Interviewer: How does an antibody grip a largely helical surface that mixes aromatic rings and aliphatic side chains with charges? Our target is a DUF4296 domain-containing protein from Spirosoma.

Its sequence is: MLLSGWLVAACTAPENKPPEHLLTQDQMASILIDVHLAEAKISRINLHSTDSANIVYKHLEGAIFKKNGVDTATYRKSYIFYSSHPADMEAIYKRVTEELKKKVDAHSPKTS

The starting antibody Fv, numbered sequentially along each chain, is: VH: QVQLKQSDAELVKPGASVKISCKASGYLQTGKFFHWVKQKPEQGLDWIGYIDLHLLITKYNEKFKDKVTLTADKSSSTASMHLNSLTSEDSAVYFCKRDGVEFTYWGQGTTLTVSS VL: DILMTQSHKFMSTSVGDRVSITCKASQDIRKYLAWYQQKPGRSPKVLIYSASTRHTGVPDRFTGSGSGTDFTLTISNVQSEDLTDYFCQQHYNPYQTFGVGTKLELK

Structure prediction before any mutation:
Amino acid sequence: MLLSGWLVAACTAPENKPPEHLLTQDQMASILIDVHLAEAKISRINLHSTDSANIVYKHLEGAIFKKNGVDTATYRKSYIFYSSHPADMEAIYKRVTEELKKKVDAHSPKTS
Amino acid sequence: QVQLKQSDAELVKPGASVKISCKASGYLQTGKFFHWVKQKPEQGLDWIGYIDLHLLITKYNEKFKDKVTLTADKSSSTASMHLNSLTSEDSAVYFCKRDGVEFTYWGQGTTLTVSS
Amino acid sequence: DILMTQSHKFMSTSVGDRVSITCKASQDIRKYLAWYQQKPGRSPKVLIYSASTRHTGVPDRFTGSGSGTDFTLTISNVQSEDLTDYFCQQHYNPYQTFGVGTKLELK
């Protein structure tokens, strides 16, 4: 009973506090769908090095952020927050995977 | 139809290092977090850490941070776990597991045997 | 660290019976609890996540319940293929922790 103030300090870990402009789960999903499509596009282009692939990806990333009306810092902080909250990230990726599967099924000859 | 394929079983000597890999296969890659888990025979599961494939953010169980290094290659959807300074205590089955659309998916496991 | 405790390492049952396996968390994890089945030499198979959400393809005889610190996996109408290992995992935070498991055996 004499240590009540001690317990309060343990609850203030920085990763438990959402960033000021936390993207919604839907916004995160929309950006991540575009990220995965860009990564798939780059993997189909036969680039000779990982460095070349990273340069092309960074160019495409800029367009993704512009399209979605977000800046890099807001996206990064939101992504880090959700990565520390696995249930939220699972929900985000459920939508991402469902949408990506629709795009693959529309173009895939192997759909069963 | 996402599958996780881990590298083959390893038999190594004490003091050596080893790399265990985990590749996500399928036309579109889903999930970004590769988790690693250790299982000794007849014992529980120990979470080792994860690597985020997108921003390459790593988190380690403090128990393993001096033993293990996690890396990933975004373009091949492959995560790798590097174990150094192997001892018999490192003999175990190592699993990768990947966050996905419906909670998680597990690799088939990689058996590591450290024997003199 | 969030300690996950399964109080029974072994439980005996018969085919056709109803059995309940328990898991306790050392702190409130809300509903973020998963159950796995693992057969010898195999990878863990997800049965339940978020305390009560059955993974796609898992038979209806597997039911998860509980919240906070106390969780239960119930297997009704036990089948012979169900006589194997079950363990819980918290997914409340990214530092995953697992119960040591409960082995379900023939009585």

Designer: Every structure and binding effect here is a computational prediction, with nothing measured.

Interviewer: Is heavy-chain Val101Gln with light-chain Asn93Val likely to gain or lose affinity? Val101 grazes target Glu90, and Asn93 has no lasting contact.

Designer: Likely neither, so the incumbent stays. The pose shifts and light-chain Val93 meets target Glu15 and Asn16, without evident benefit.

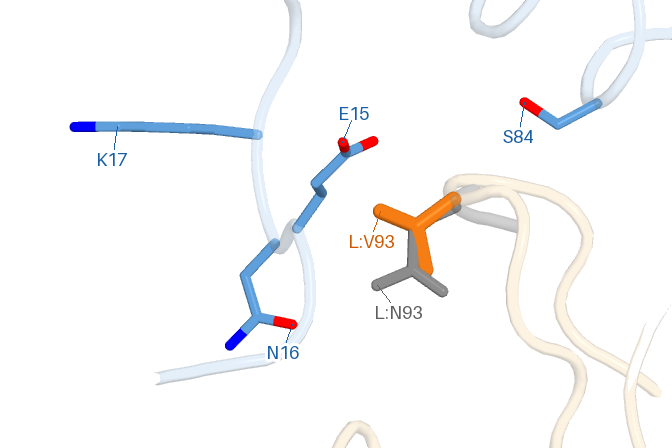
Light-chain Asn93Val near target Glu15 and Asn16, with the old side chain gray, the new orange and target residues blue. The close-ups each come from a single predicted structure, whose polar contacts are dashed; the text goes by what most predictions agree on, which may be fewer bonds.

Interviewer: What do heavy-chain His54Lys and light-chain His91Tyr do? His54 lies against target Val35, Tyr75 and Tyr79, hydrogen-bonding to Tyr75. His91 brushes target Pro86.

Designer: They loosen the predicted interaction and are dropped. No reliable pose emerges, though lysine may poorly replace a ring between tyrosines.

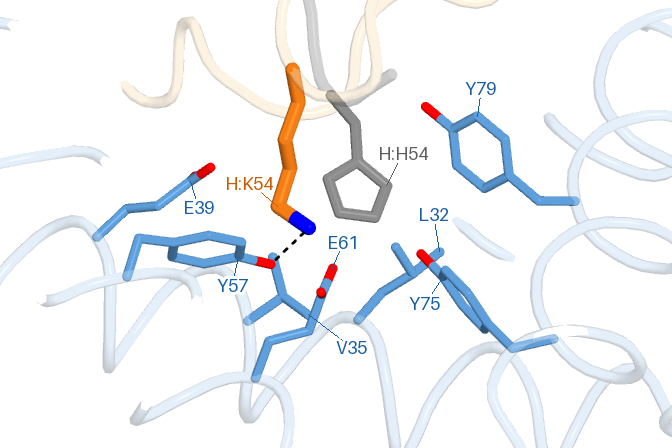
Heavy-chain His54Lys near target Val35, Tyr75 and Tyr79.

Interviewer: Heavy-chain Lys32 rests on target Tyr93. Does Lys32Arg do anything?

Designer: Yes, it strengthens predicted binding and is kept. Arginine retains that contact in a shifted pose, perhaps because its flat guanidinium suits an aromatic ring. Light-chain Pro94 also gains target Pro86.

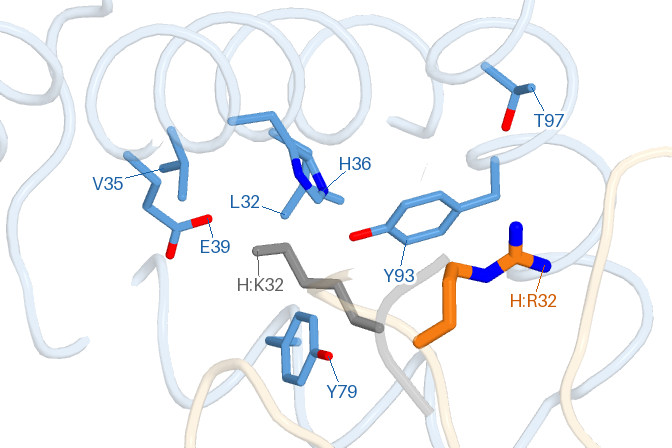
Heavy-chain Lys32Arg near target His36, Glu39 and Tyr93.

Interviewer: Tighter or looser after heavy-chain Tyr27Val, Gly31Ser, Ile57Thr and Lys59Phe? Tyr27 touches target Lys101, Gly31 grazes target Tyr93, Ile57 covers target Tyr79 and Ile80, and Lys59 has no regular partner.

Designer: Far looser, by prediction, so the incumbent stands. The pose is uncertain. Smaller side chains at 27 and 57 may sacrifice packing.

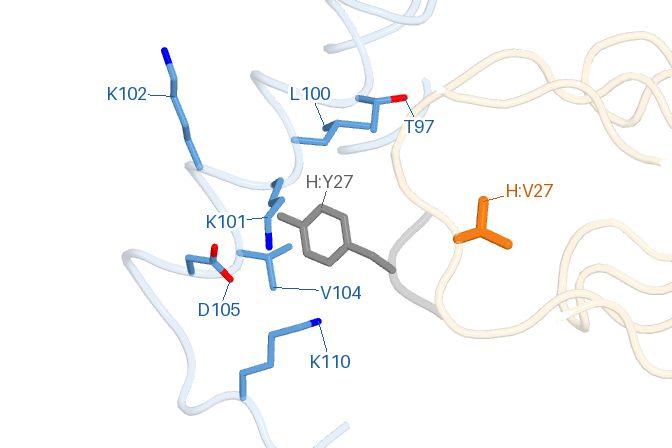
Heavy-chain Tyr27Val, overlaid on the earlier pose, near target Lys101 and Val104.

Interviewer: Sort heavy-chain Leu28His with Asp52Val: stronger, weaker or unchanged? Leu28 contacts target Thr97 and Leu100, while Asp52 hydrogen-bonds to target Tyr79.

Designer: A much weaker predicted binder, discarded without a dependable pose. Valine's side chain cannot hydrogen-bond, which plausibly contributes.

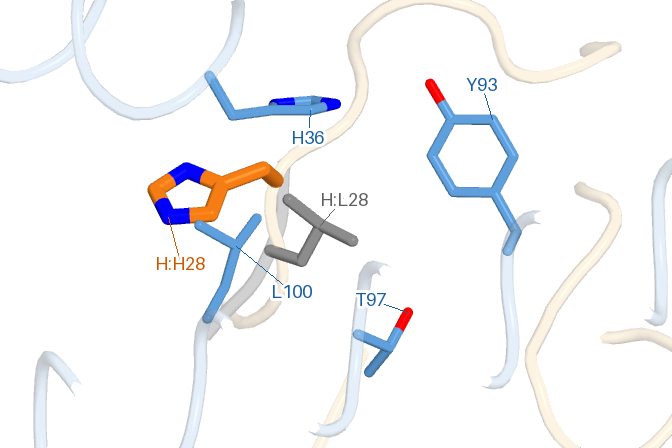
Heavy-chain Leu28His, overlaid on the earlier pose, near target Thr97 and Leu100.

Interviewer: Do heavy-chain Arg32Lys and light-chain Pro94Leu push affinity up or down? Arg32 touches target Tyr93, and Pro94 touches target Ser84 and Pro86.

Designer: Down, in the prediction, so neither is kept. The pose moves, heavy-chain Lys32 disengages, and light-chain Leu94 meets target Ser83 instead. Either mutation could be responsible.

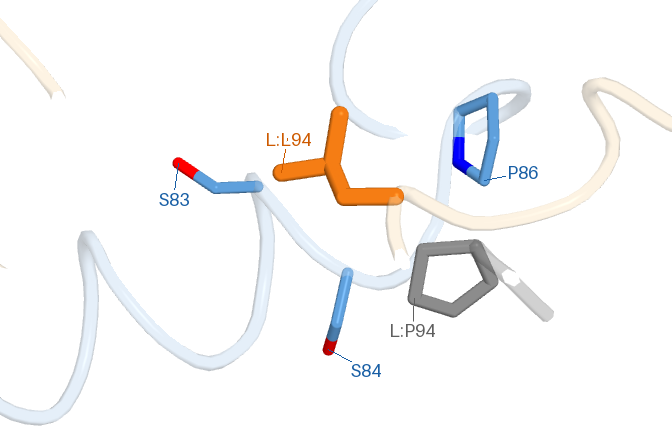
Light-chain Pro94Leu near target Ser83, Ser84 and Pro86.

Interviewer: Assess heavy-chain Leu28Phe with Leu55Arg. Leu28 sits against target Thr97 and Leu100, and Leu55 against target Tyr79.

Designer: Likely to lose much affinity, so both leucines stay. No convincing pose forms, but added bulk or charge may disturb their packing.

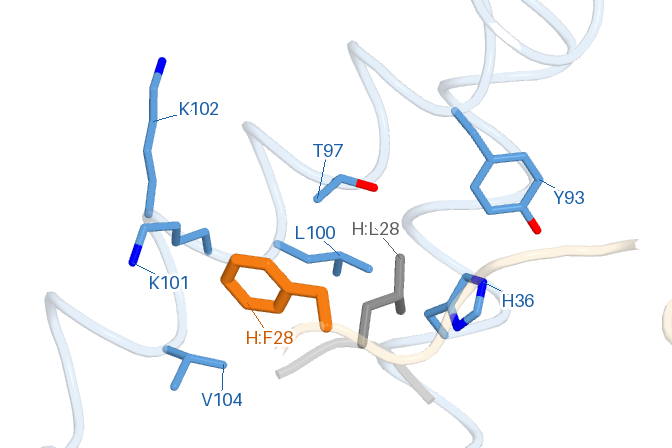
Heavy-chain Leu28Phe, overlaid on the earlier pose, near target Thr97 and Leu100.

Interviewer: What do light-chain Asn93Asp and Pro94Val do? Pro94 rests on target Ser84 and Pro86, which Asn93 only skims.

Designer: They tighten the modelled interaction, and both carry forward. Valine keeps proline's partners, while aspartate grazes target Pro86. Such similar contacts leave the gain unexplained.

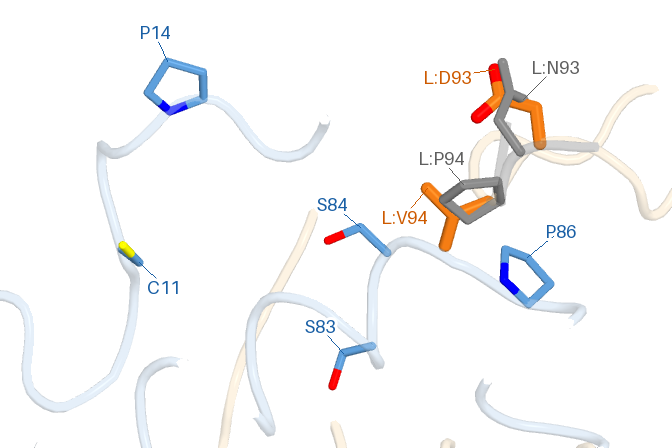
Light-chain Asn93Asp and Pro94Val near target Ser84 and Pro86.

Interviewer: Do heavy-chain Tyr27Asp and Gly31Met affect binding? Tyr27 now touches target Val104, and Gly31 hardly reaches target Tyr93.

Designer: Yes, they are predicted to strengthen it and join the incumbent. Aspartate makes no stable contact, but methionine spreads across target Met89, Glu90 and Tyr93, plausibly filling space glycine left empty. As the pose shifts, heavy-chain Arg32 leaves target Tyr93.

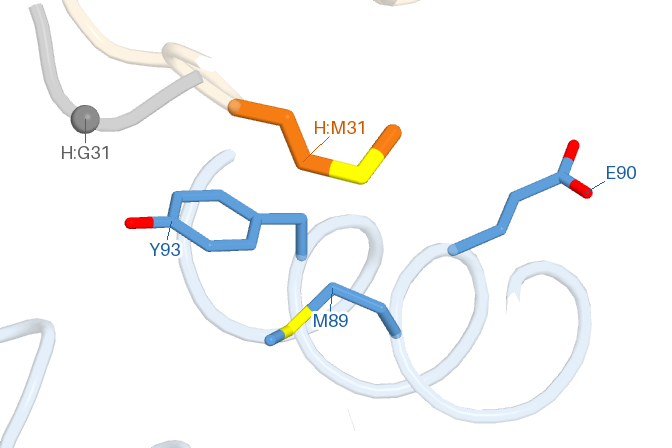
Heavy-chain Gly31Met near target Met89, Glu90 and Tyr93, with the old binder overlaid on the new pose.

Interviewer: Tighter or looser with heavy-chain Asp52Ser and light-chain Gln27Gly, Tyr32Phe and Asp93Ser? Asp52 hydrogen-bonds to target Tyr79, Gln27 is unengaged, Tyr32 touches target Ala87, and Asp93 brushes target Pro86.

Designer: Much looser, as computed, and all are dropped. Serine may be too short for that hydrogen bond, though without a trustworthy pose this is conjecture.

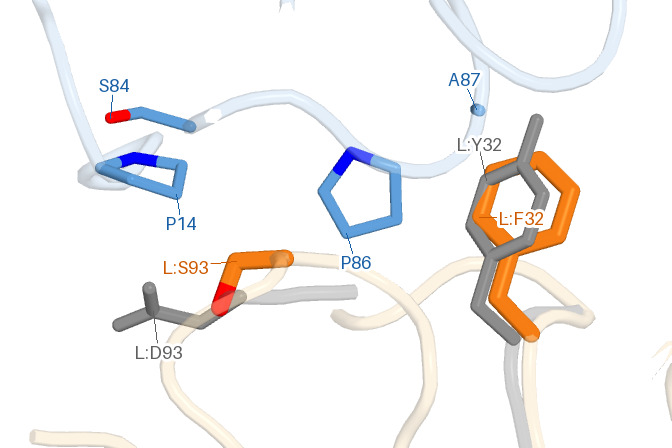
Light-chain Tyr32Phe and Asp93Ser, overlaid on the earlier pose, near target Pro86 and Ala87.

Interviewer: How would you classify heavy-chain Thr30Leu, Arg32Lys and Ile57His with light-chain Tyr95Pro? Thr30 skims target His36, Tyr93 and Thr97. Arg32 now touches target His36 and salt-bridges to target Glu39. Ile57 covers target Tyr79 and Ile80, and Tyr95 lacks a steady partner.

Designer: A stronger predicted binder, and the new incumbent. Leucine settles against target His36 and Tyr93, histidine keeps isoleucine's partners, and lysine and proline make no lasting contact. The shifted pose brings heavy-chain Val101 onto target Tyr93 and Lys94. Added nonpolar packing may outweigh the lost salt bridge, but no single mutation can be credited.

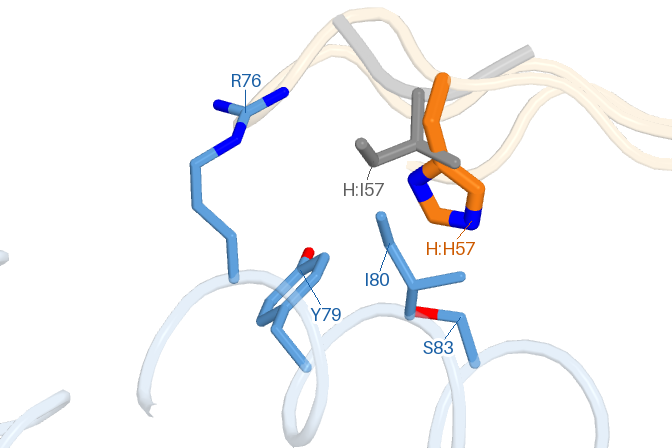
Heavy-chain Ile57His near target Tyr79 and Ile80.

Interviewer: Up or down with heavy-chain Asp52Glu and Gly100Ser plus light-chain Tyr32Arg and Tyr92Phe? Asp52 hydrogen-bonds to target Tyr79, and Gly100 grazes target Glu90. Both light-chain tyrosines touch target Ala87, with Tyr92 making a backbone hydrogen bond.

Designer: Neither direction, the prediction suggests, so the incumbent stays. Glutamate and phenylalanine preserve those hydrogen bonds. Arginine gains a salt bridge to target Glu90, while heavy-chain Glu102 loses its bridge to target Lys94, so gains and losses may cancel.

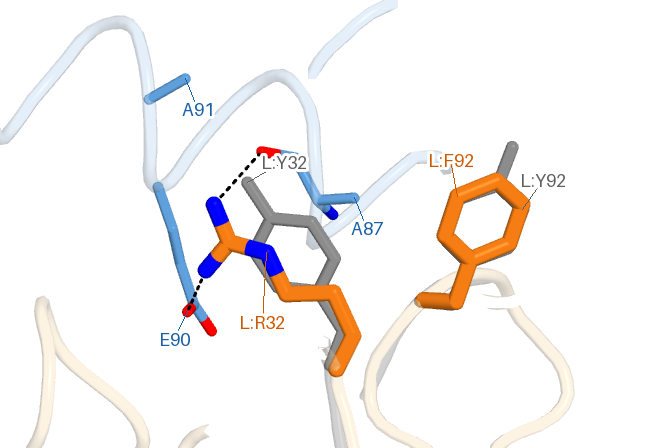
Light-chain Tyr32Arg and Tyr92Phe near target Ala87 and Glu90.

Interviewer: Is heavy-chain Glu102Gly likely to gain or lose affinity? That glutamate pairs with target Lys94.

Designer: Predicted affinity holds, and the incumbent remains. Glycine merely brushes target Glu90. The bridge seems dispensable, perhaps because water competes for both charges.

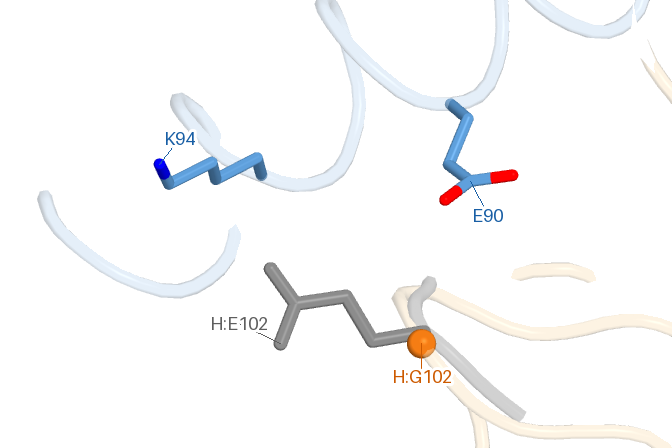
Heavy-chain Glu102Gly near target Glu90 and Lys94.

Interviewer: Say what heavy-chain Phe33Gly and Asp52Asn do. Phe33 lies against target Tyr79, Ser83 and Met89, and Asp52 hydrogen-bonds to that same tyrosine.

Designer: They greatly loosen the predicted interaction and are rejected. No pose is credible. Removing both ring and charge may undo the hold around target Tyr79.

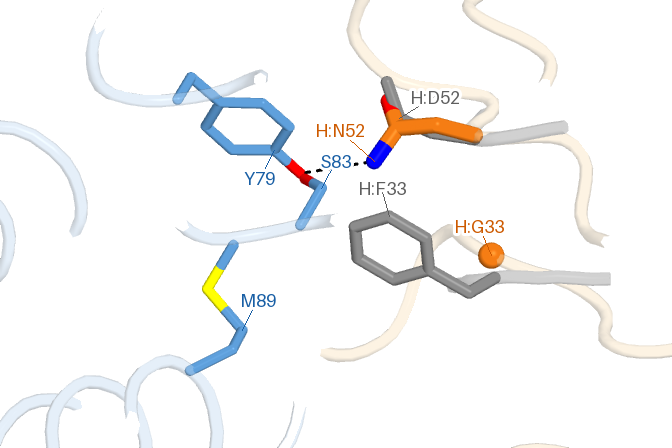
Heavy-chain Phe33Gly and Asp52Asn near target Tyr79, Ser83 and Met89.

Interviewer: Does a trial of heavy-chain His57Leu and Val101Asp with light-chain His91Phe and Tyr92Met change anything? His57 contacts target Tyr79 and Ile80, and Val101 contacts target Tyr93 and Lys94. His91 hydrogen-bonds to target Glu90, and Tyr92 to target Ala87.

Designer: Yes, it sharply weakens predicted binding, so none is kept. Leucine retains histidine's partners, but aspartate and methionine only graze the target. Phenylalanine takes over the backbone bond to target Ala87, while that position's bond to target Glu90 disappears. That loss and the missing valine packing may both matter.

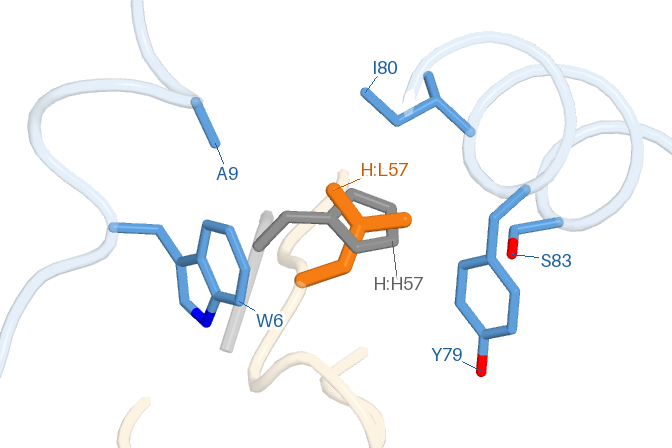
Heavy-chain His57Leu near target Tyr79 and Ile80.

Interviewer: Tighter or looser after heavy-chain Phe33Asn and Val101Trp? Phe33 touches target Tyr79, Ser83 and Met89, and Val101 touches target Tyr93 and Lys94.

Designer: Far looser in the prediction, so the incumbent stays. Tryptophan keeps valine's partners and adds target Glu90, but asparagine loses contact. The missing phenylalanine ring is the likelier cause, though it is not isolated.

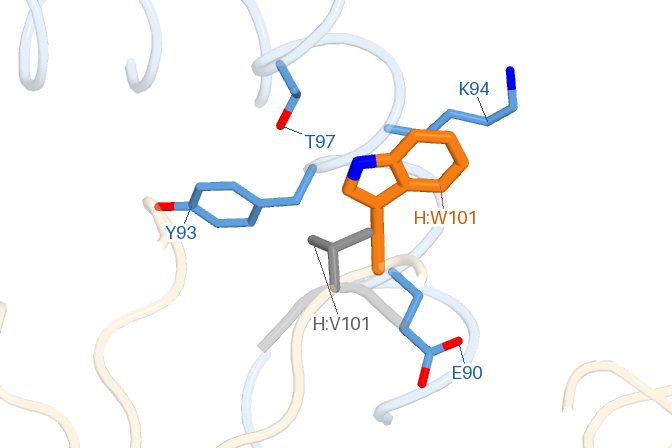
Heavy-chain Val101Trp near target Glu90, Tyr93 and Lys94.

Interviewer: Which design comes out best?

Designer: The one carrying heavy-chain Tyr27Asp, Thr30Leu, Gly31Met and Ile57His with light-chain Asn93Asp, Pro94Val and Tyr95Pro. Heavy-chain position 32 is back to lysine. Its predicted binding is far better than the starting design's, with a confidently modelled interface.

Its sequence is: VH: QVQLKQSDAELVKPGASVKISCKASGDLQLMKFFHWVKQKPEQGLDWIGYIDLHLLHTKYNEKFKDKVTLTADKSSSTASMHLNSLTSEDSAVYFCKRDGVEFTYWGQGTTLTVSS VL: DILMTQSHKFMSTSVGDRVSITCKASQDIRKYLAWYQQKPGRSPKVLIYSASTRHTGVPDRFTGSGSGTDFTLTISNVQSEDLTDYFCQQHYDVPQTFGVGTKLELK

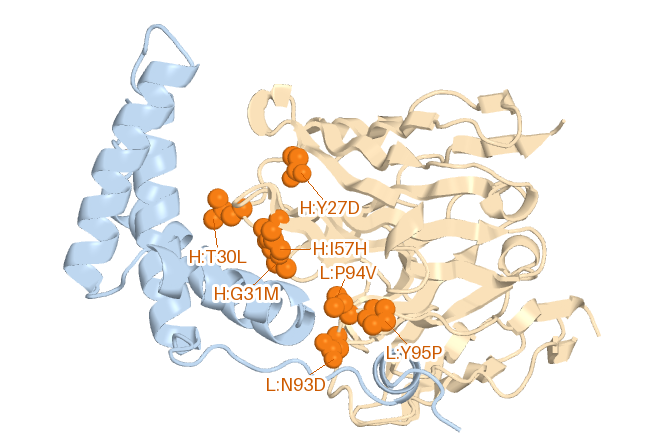
The final complex, with the target pale blue, the binder pale orange and side chains that differ from the start as orange spheres.

Interviewer: What does this target want from a binder?

Designer: The predictions favor surrounding two target tyrosines. Around target Tyr79, the heavy chain supplies an aromatic ring at 33, a hydrogen-bonding carboxylate at 52, histidine at 54, leucine at 55, and histidine or isoleucine at 57. Around target Tyr93, they favor nonpolar heavy-chain residues: Leu30, Met31 and Val101. Alongside, light-chain Val94 and Tyr92 make backbone hydrogen bonds to target Ser84 and Ala87, and light-chain His91 bonds to target Glu90.

Salt bridges to target Glu90 or Lys94 appear to offer little. The predictions argue against shrinking heavy-chain Phe33, neutralizing heavy-chain Asp52, replacing heavy-chain Leu28, or putting charges at heavy-chain 54, 55 or 101. Those warnings all come from combined mutations, so each is an inference.